The target is a DUF1488 domain-containing protein from Alphaproteobacteria. Its site spans several strands and adjoining loops, mixing nonpolar and charged side chains.

Target sequence: MIRFDYAAAAELFPSKSPYKSAQVSYRRFATAAEAVRYAIEDMPAPLLRGSLLEVDEQRFDGTQIRSLYDADAFPLVRAERT

The binder is an antibody Fv, starting from: VH: EVQLVESGGGLIQPGGSLRLSCVVSGFLVSDRRMSWIRQAPGKGLEWVSVITFVGVTIYADSVKGRFTISRDSSQNTLYLQMNSLRAEDTAVYYCARLSYKGDAWGQGTLVTVSS VL: DIQMTQSPSPLSASVGDRVTITCQASQDVDYFVNWYQQKPGKAPKLLIHDANKLQAGVPSRFSGSGSGTDFTFTISSLQPEDIATYYCQQAIIIPFTFGGGTKVEIK

Modelled complex:
């Protein structure tokens, strides 16, 4: 079983928005923890479904991103827990 | 072996249209972020457009509304539809898979927009 | 958009010289800067990614350093085959903007 590395650099590929004004762009993050927190706390919630996170050439969908954010091992302070 | 081959360049009058193609082998065009980069004669590299593997498209301000990036997974091909061409669009156009861990570029196709 | 300002341009040096090219980002790009080499008539080639990591097969005389907004690319001992134009590029957010380029010539 490969352990997720919250400290590894990450790429976030937000899903396509039906509205251009709500569109969020691809971004790299120095750590996967920051990317996961951004995707849950800052990205418009409807975009999470269909978004992908890439870390060390592994891809994680919106459900997996949520799980990584909710995990006890998540290393950053959350704006809202649960 | 990774190969990217551009085609569709040529001489066109201002206001005209061209469609560039980039046939990809060695990886699936739908699995990677794909870009168009251009270089005017004697000038530097200019990013033009990108399509992410989830289908989000983004354009440089200088081409927004006139150019459309797209892909066809069945033919493993990237496209750039260029409408309302202007003299300042004259450049060699490269298709590229740009990754922080490696790059792959085509040899480029020349677009000349001149009266 | 993030502007990438490159200097010097152009640059003349002798074989064996240490060549230094700098690149300044208009805002913090962490360490996400790439360096490309382009020889006349050819597509660019990635030499260095993420400020200081050499691509496979790239000679060790090439190096990079920096973080934040200030980045440096160095050729420790210029060789005749290193005559090219060199570009920096930020790779933190789209659009991945390039510097204006530095043409390296032999005196």
């Amino acid at each position: 079983m490969i352990r997720f590395d919250y400290a590894a650099a990450a790429e976030l590929f937000p899903s396509k928005s039906p509205y251009k004004s709500a569109q969020v762009s691809y971004r790299r993050f120095a750590t996967a923890a920051e990317a996961v927190r951004y995707a849950i706390e800052d990205m418009p919630a409807p975009l999470l479904r269909g978004s992908l996170l890439e870390v060390d050439e592994q891809r994680f969908d919106g459900t997996q991103i949520r799980s990584l954010y909710d995990a006890d091992a998540f290393p950053l302070v959350r704006a809202e827990r649960t | 072996e990774v190969q990217l081959v551009e085609s569709g360049g040529g001489l066109i009058q201002p206001g005209g249209s061209l469609r560039l193609s980039c046939v990809v082998s060695g990886f699936l065009v739908s699995d990677r972020r794909m870009s168009w980069i251009r270089q005017a004669p004697g000038k530097g590299l200019e990013w033009v457009s990108v399509i992410t593997f989830v289908g989000v498209t983004i354009y440089a301000d200088s081409v927004k509304g006139r150019f459309t990036i797209s892909r066809d997974s069945s033919q493993n091909t990237l496209y750039l539809q260029m409408n309302s061409l202007r003299a300042e669009d004259t450049a060699v156009y490269y298709c590229a898979r740009l990754s922080y861990k490696g790059d792959a570029w085509g040899q480029g196709t020349l677009v000349t927009v001149s009266s | 958009d993030i502007q990438m300002t490159q200097s010097p341009s152009p640059l003349s040096a002798s074989v064996g010289d240490r060549v230094t090219i700098t690149c300044q980002a208009s805002q913090d790009v962490d360490y996400f800067v790439n360096w490309y080499q382009q020889k006349p008539g050819k597509a660019p080639k990635l030499l260095i990614h993420d400020a200081n990591k050499l691509q496979a097969g790239v000679p060790s005389r090439f190096s990079g350093s920096g973080s934040g907004t200030d980045f440096t690319f160095t050729i420790s001992s210029l060789q005749p085959e290193d005559i090219a134009t060199y570009y920096c590029q930020q790779a933190i957010i789209i659009p991945f903007t390039f510097g204006g380029g530095t043409k390296v010539e032999i005196k």

Numbering runs sequentially along each chain rather than by an antibody scheme. Every structure and outcome here is a model's prediction, not an experimental result.

Initially, heavy T52, F53 and V54 cover a patch around target F13 and L52. Heavy Y100 and light F32, D50 and I92 surround target R28, while heavy R33 and light I94 and F96 meet target Y26. Each candidate is built on the baseline, the best design so far, and compared with it.

## Candidate 1: heavy F53→Y

With heavy F53→Y, predicted association is disfavored relative to the baseline. The phenylalanine, in CDR-H2, rests against target F13, L52 and R59. Tyrosine adds only a hydroxyl, which may fit poorly there, but the variant cannot be placed reliably, so the cause is uncertain.

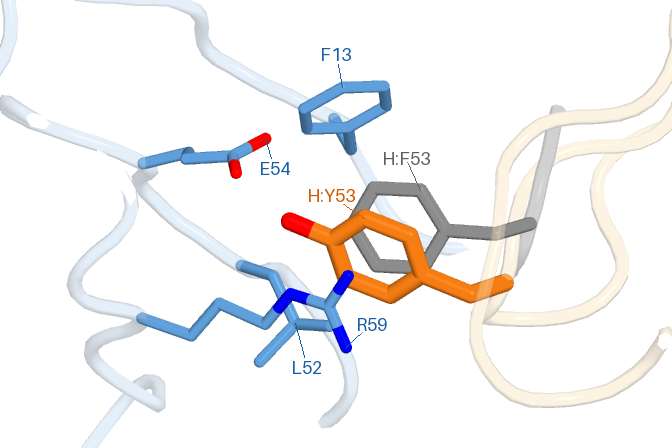
Heavy F53→Y, with the old side chain gray, the new one orange, and target F13, L52, E54 and R59 blue. Each close-up shows one of several predicted models, with close polar atoms joined by dashes; only those that persist from model to model count as bonds in the text.

## Candidate 2: heavy D31→Y/V54→I/Y100→F

Modelled binding deteriorates after heavy D31→Y/V54→I/Y100→F. In the baseline, these positions respectively supply a backbone hydrogen bond to target R59, packing against target L52 and packing against target R28. No dependable arrangement emerges for the variant, and no single mutation can be blamed.

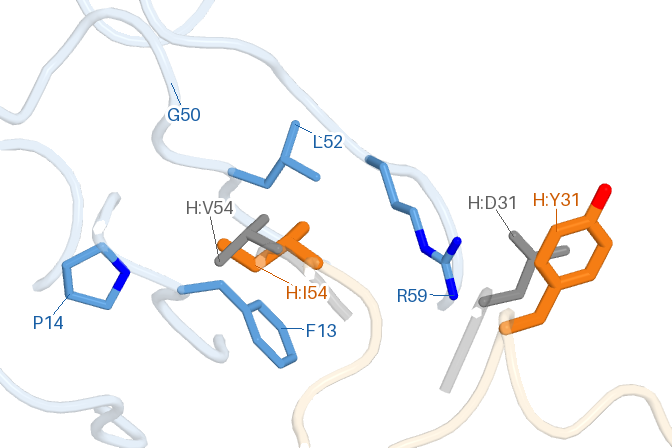
Heavy D31→Y/V54→I beside target F13, L52 and R59.

## Candidate 3: heavy D31→R/F53→W/Y100→T

The heavy D31→R/F53→W/Y100→T variant is expected to lose affinity. It brings positive charge near target R59, enlarges the ring beside target F13 and removes a ring from target R28. Any of these could hurt, but the new contacts are unresolved.

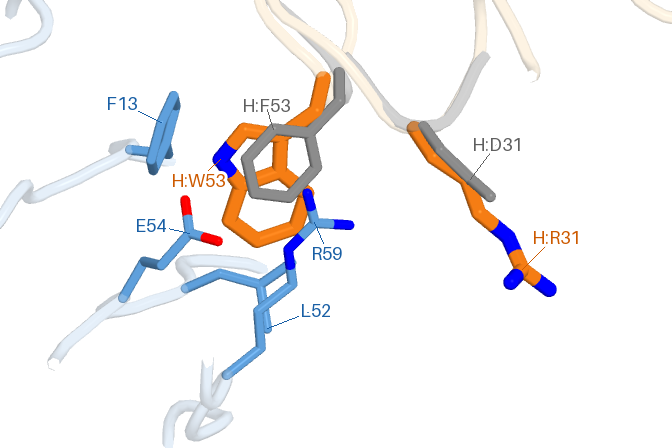
Heavy D31→R/F53→W laid onto the baseline pose, with target F13, L52 and R59.

## Candidate 4: heavy T52→N

The prediction places heavy T52→N below the baseline. Threonine lies against target F13, and the more polar, unbranched stem and amide of asparagine may suit that ring less well. This remains an inference, since the variant's position on the target is unclear.

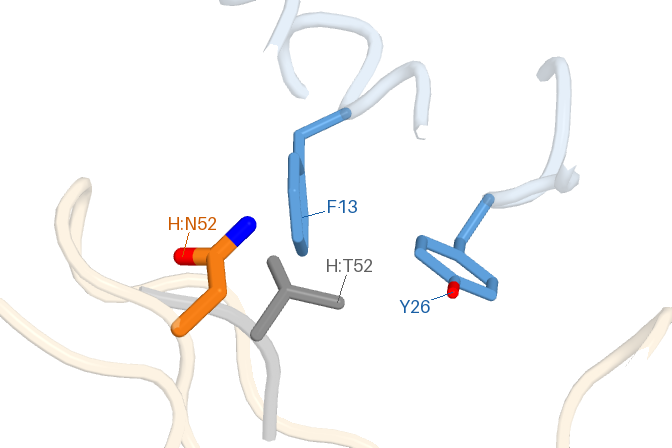
Heavy T52→N near target F13 and Y26.

## Candidate 5: heavy F53→K/Y100→R

The binder receives heavy F53→K/Y100→R, and the computed outcome is a decline. Two aromatic residues, lying against target R59 and R28 respectively, become positively charged together. Without a trustworthy structure, their effects cannot be separated.

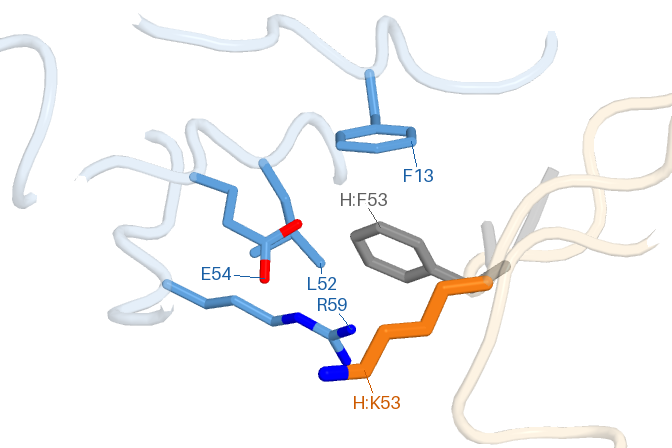
Heavy F53→K laid onto the baseline pose, with target F13, L52, E54 and R59.

## Candidate 6: heavy D31→H/F53→W, light F32→G

For heavy D31→H/F53→W with light F32→G, modelled association is less favorable than the baseline's. Glycine removes the CDR-L1 ring covering target R28, F29 and A30. That is a plausible cost, although the heavy mutations may contribute and the variant's binding geometry is uncertain.

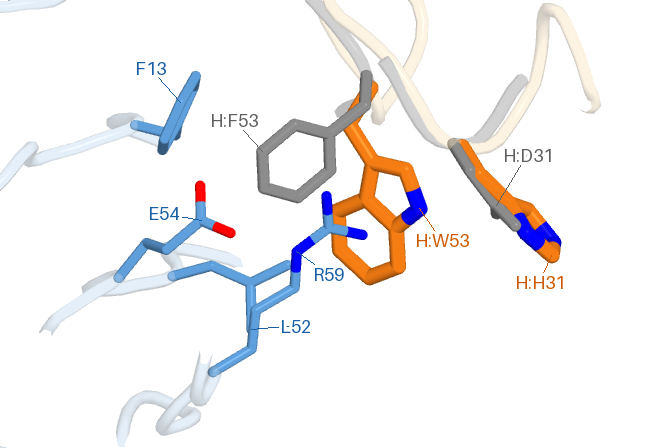
Heavy D31→H/F53→W laid onto the baseline pose, with target F13, L52 and R59.

## Candidate 7: heavy R33→M, light A91→S/I92→M

Predicted binding improves greatly after heavy R33→M with light A91→S/I92→M. In CDR-H1, methionine keeps the packing against target Y26 but gives up arginine's hydrogen bond to it and salt bridge to target E11. In CDR-L3, light S91 hydrogen-bonds to target R28, which alanine only grazes, and light M92 preserves the backbone pairing with that residue.

Elsewhere, heavy K101 gains a salt bridge to target E54, and heavy T52 loses its packing against target F13. The new polar contacts may outweigh the losses, though credit cannot go to any one mutation. All three carry forward.

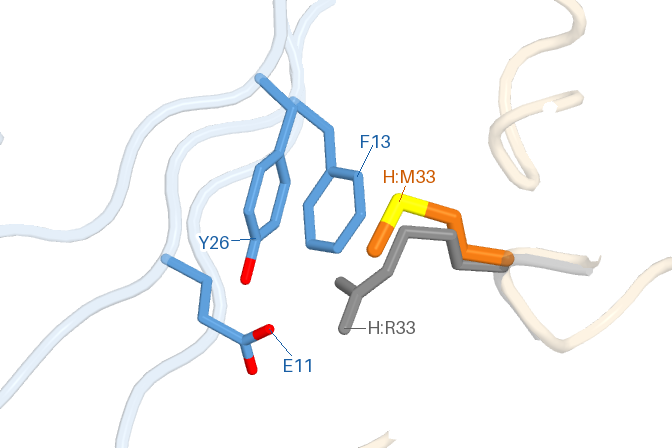
Heavy R33→M beside target E11, F13 and Y26.

## Candidate 8: heavy Y100→L

The heavy Y100→L variant is expected to keep about the baseline's affinity. Leucine in CDR-H3 contacts target E11 and R28 as tyrosine does, although heavy K101 loses its bridge to target E54. An aromatic ring appears dispensable here, but with no clear gain, tyrosine stays.

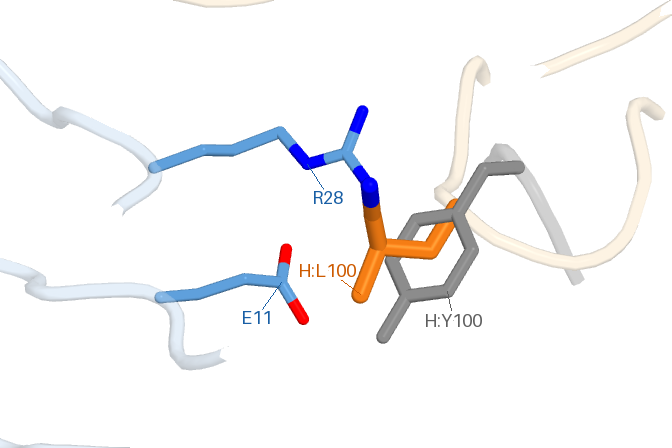
Heavy Y100→L with target E11 and R28.

## Candidate 9: heavy F53→K

The calculation puts heavy F53→K above the baseline. Lysine still lies against target F13 and trades packing on target L52 and R59 for a salt bridge to target E54. Its hydrocarbon stem and charged tip seem to suit this mixed patch, despite the like charge of target R59 nearby. Heavy K101 loses its own bridge to target E54, and heavy D31 its backbone bond to target R59.

The mutation carries forward. Candidate 5 contains it too, with another mutation and a different baseline, so a losing combination need not condemn each member.

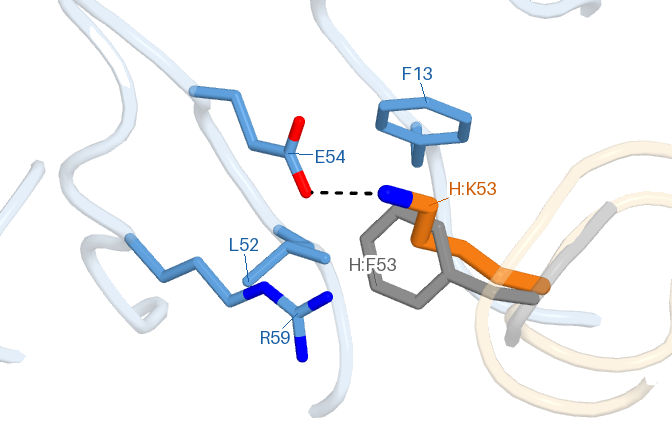
Heavy F53→K among target F13, L52, E54 and R59.

## Candidate 10: light F32→Y

The mutation is light F32→Y, and the predicted outcome is a large decline. Phenylalanine contacts target R28 and F29; tyrosine keeps the first, loses the second and hydrogen-bonds to the backbone of target A30. Satisfying the hydroxyl may pull the ring from its preferred seat. Heavy V56 also leaves target Q23, and new contacts from heavy D31 to target R59 and heavy M33 to target F13 do not compensate.

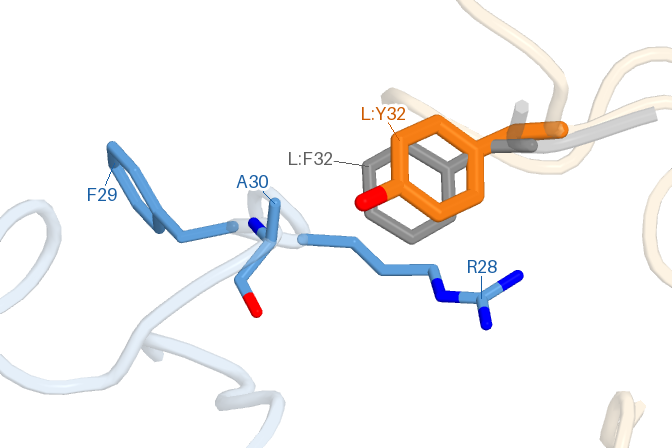
Light F32→Y beside target R28, F29 and A30.

## Candidate 11: heavy Y100→R, light Y31→I

With heavy Y100→R and light Y31→I, computed association is disfavored relative to the baseline. Arginine retains the packing against target E11 and R28 and adds a salt bridge to the former. Isoleucine loses tyrosine's glancing contact with target A9 and A30, while heavy D31 regains its backbone bond to target R59. These contacts do not readily explain the decline.

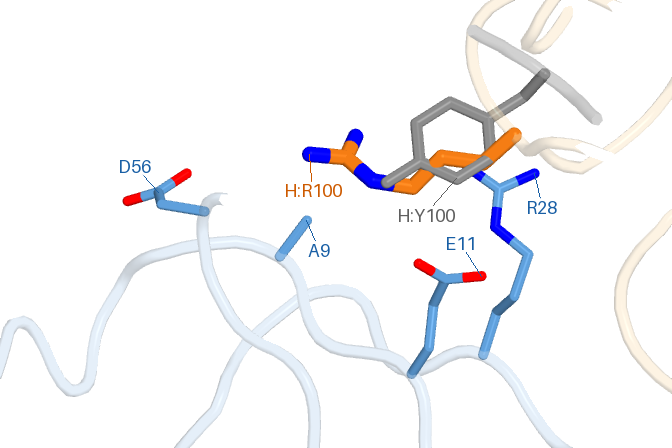
Heavy Y100→R with target A9, E11, R28 and D56.

## Candidate 12: heavy I58→Y, light I94→N

Modelled binding improves after heavy I58→Y with light I94→N. Heavy I58 has no lasting target contact, whereas tyrosine reaches across target Q23, V24 and S25, hydrogen-bonding to the first and to the backbone of the second. Light N94 exchanges packing against target Y26 for a hydrogen bond to its backbone and contact with target S25.

Nearby, light I93 shifts from target R27 to S25, and heavy V54 and V56 pick up target L52 and S15 respectively. The pair probably helps by satisfying exposed backbone groups, and both mutations carry forward.

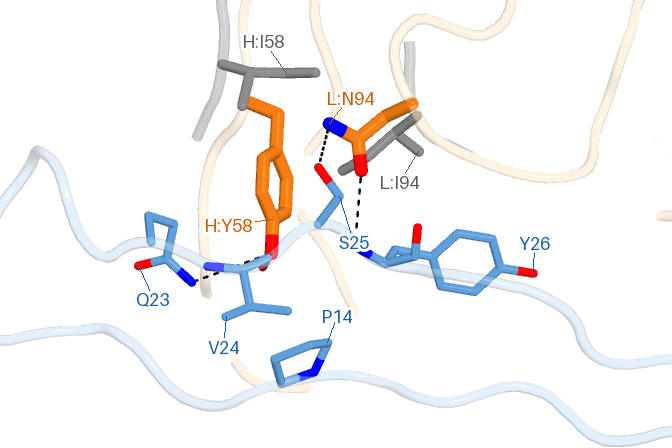
Heavy I58→Y and light I94→N along target Q23, V24, S25 and Y26.

## Candidate 13: heavy V56→Q, light Y31→F

The variant with heavy V56→Q and light Y31→F is predicted to lose affinity. Glutamine keeps valine's contact with target K16, leaves target S15 and hydrogen-bonds to target Q23. Heavy Y58 loses its hold on that residue while gaining a bond to the target Y26 backbone, which suggests competition between neighbors. Light N94 also loses target S25. Light F31 still touches target A30, but its share in the outcome is unknown.

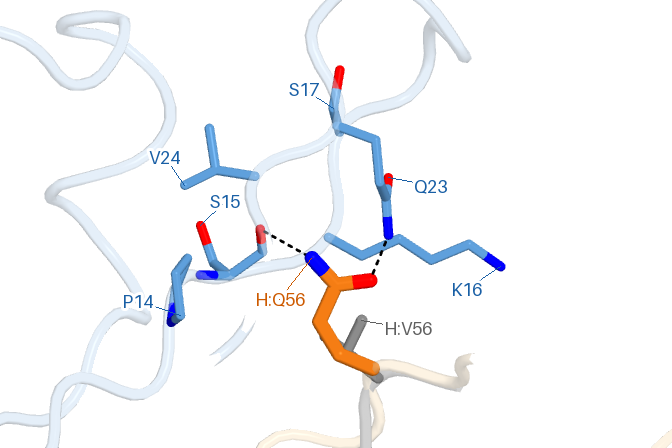
Heavy V56→Q near target S15, K16 and Q23.

## Candidate 14: light D30→N

The prediction leaves light D30→N about level with the baseline. Both side chains only brush target A30, so the charge at this CDR-L1 position seems to matter little. Aspartate stays.

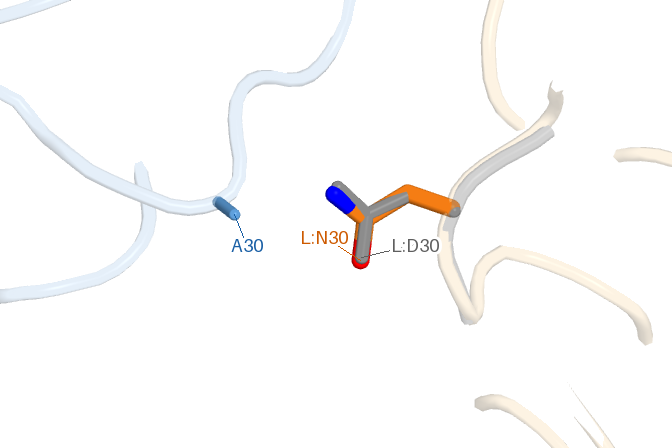
Light D30→N beside target A30.

## Candidate 15: heavy T52→V/S99→K/Y100→R

The binder receives heavy T52→V/S99→K/Y100→R, and computed binding declines sharply. Valine packs against target F13, which threonine now only skims, while lysine, like serine, finds no steady partner. Arginine bridges to target E11 but puts positive charge against target R28, where tyrosine is neutral.

Heavy R32 also approaches target R59, heavy K101 loses a bridge to target E57, and heavy Y58 loses its bond to target Q23 and packing on target V24. Charge repulsion may contribute, though no mutation is isolated.

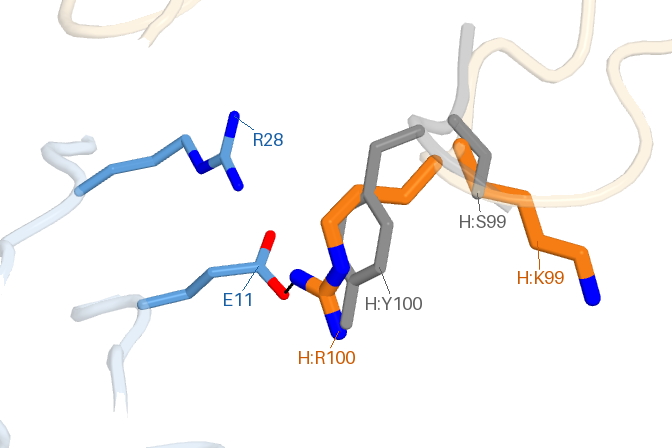
Heavy S99→K/Y100→R with target E11 and R28.

## What the target wants

The best design is candidate 12, carrying heavy R33→M/F53→K/I58→Y and light A91→S/I92→M/I94→N. It is predicted to bind far better than the start, with a confidently modelled interface.

Final sequence: VH: EVQLVESGGGLIQPGGSLRLSCVVSGFLVSDRMMSWIRQAPGKGLEWVSVITKVGVTYYADSVKGRFTISRDSSQNTLYLQMNSLRAEDTAVYYCARLSYKGDAWGQGTLVTVSS VL: DIQMTQSPSPLSASVGDRVTITCQASQDVDYFVNWYQQKPGKAPKLLIHDANKLQAGVPSRFSGSGSGTDFTFTISSLQPEDIATYYCQQSMINPFTFGGGTKVEIK

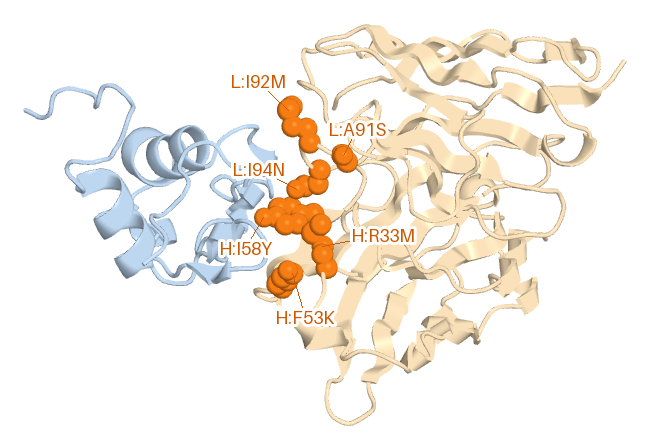
The final complex, with the target pale blue, the binder pale orange and side chains that differ from the start as orange spheres.

The predictions favor surrounding target R28 with complementary groups: an acid at light 50, a small hydrogen-bonding side chain at light 91, backbone pairing at light 92, phenylalanine at light 32 and neutral packing from tyrosine or leucine at heavy 100.

Along target Q23 to Y26, they favor heavy Y58 together with light N94 to engage the backbone, while nonpolar heavy M33 and light F96 cover target Y26. At target F13 and L52, the preferred arrangement pairs nonpolar heavy V54 with heavy K53, which both packs and reaches target E54.

The predictions disfavor tyrosine at light 32 and, on the starting design, tyrosine at heavy 53 or asparagine at heavy 52. Arginine at heavy 100 and tryptophan at heavy 53 appear only in losing combinations, so both warrant caution, although neither is tested alone.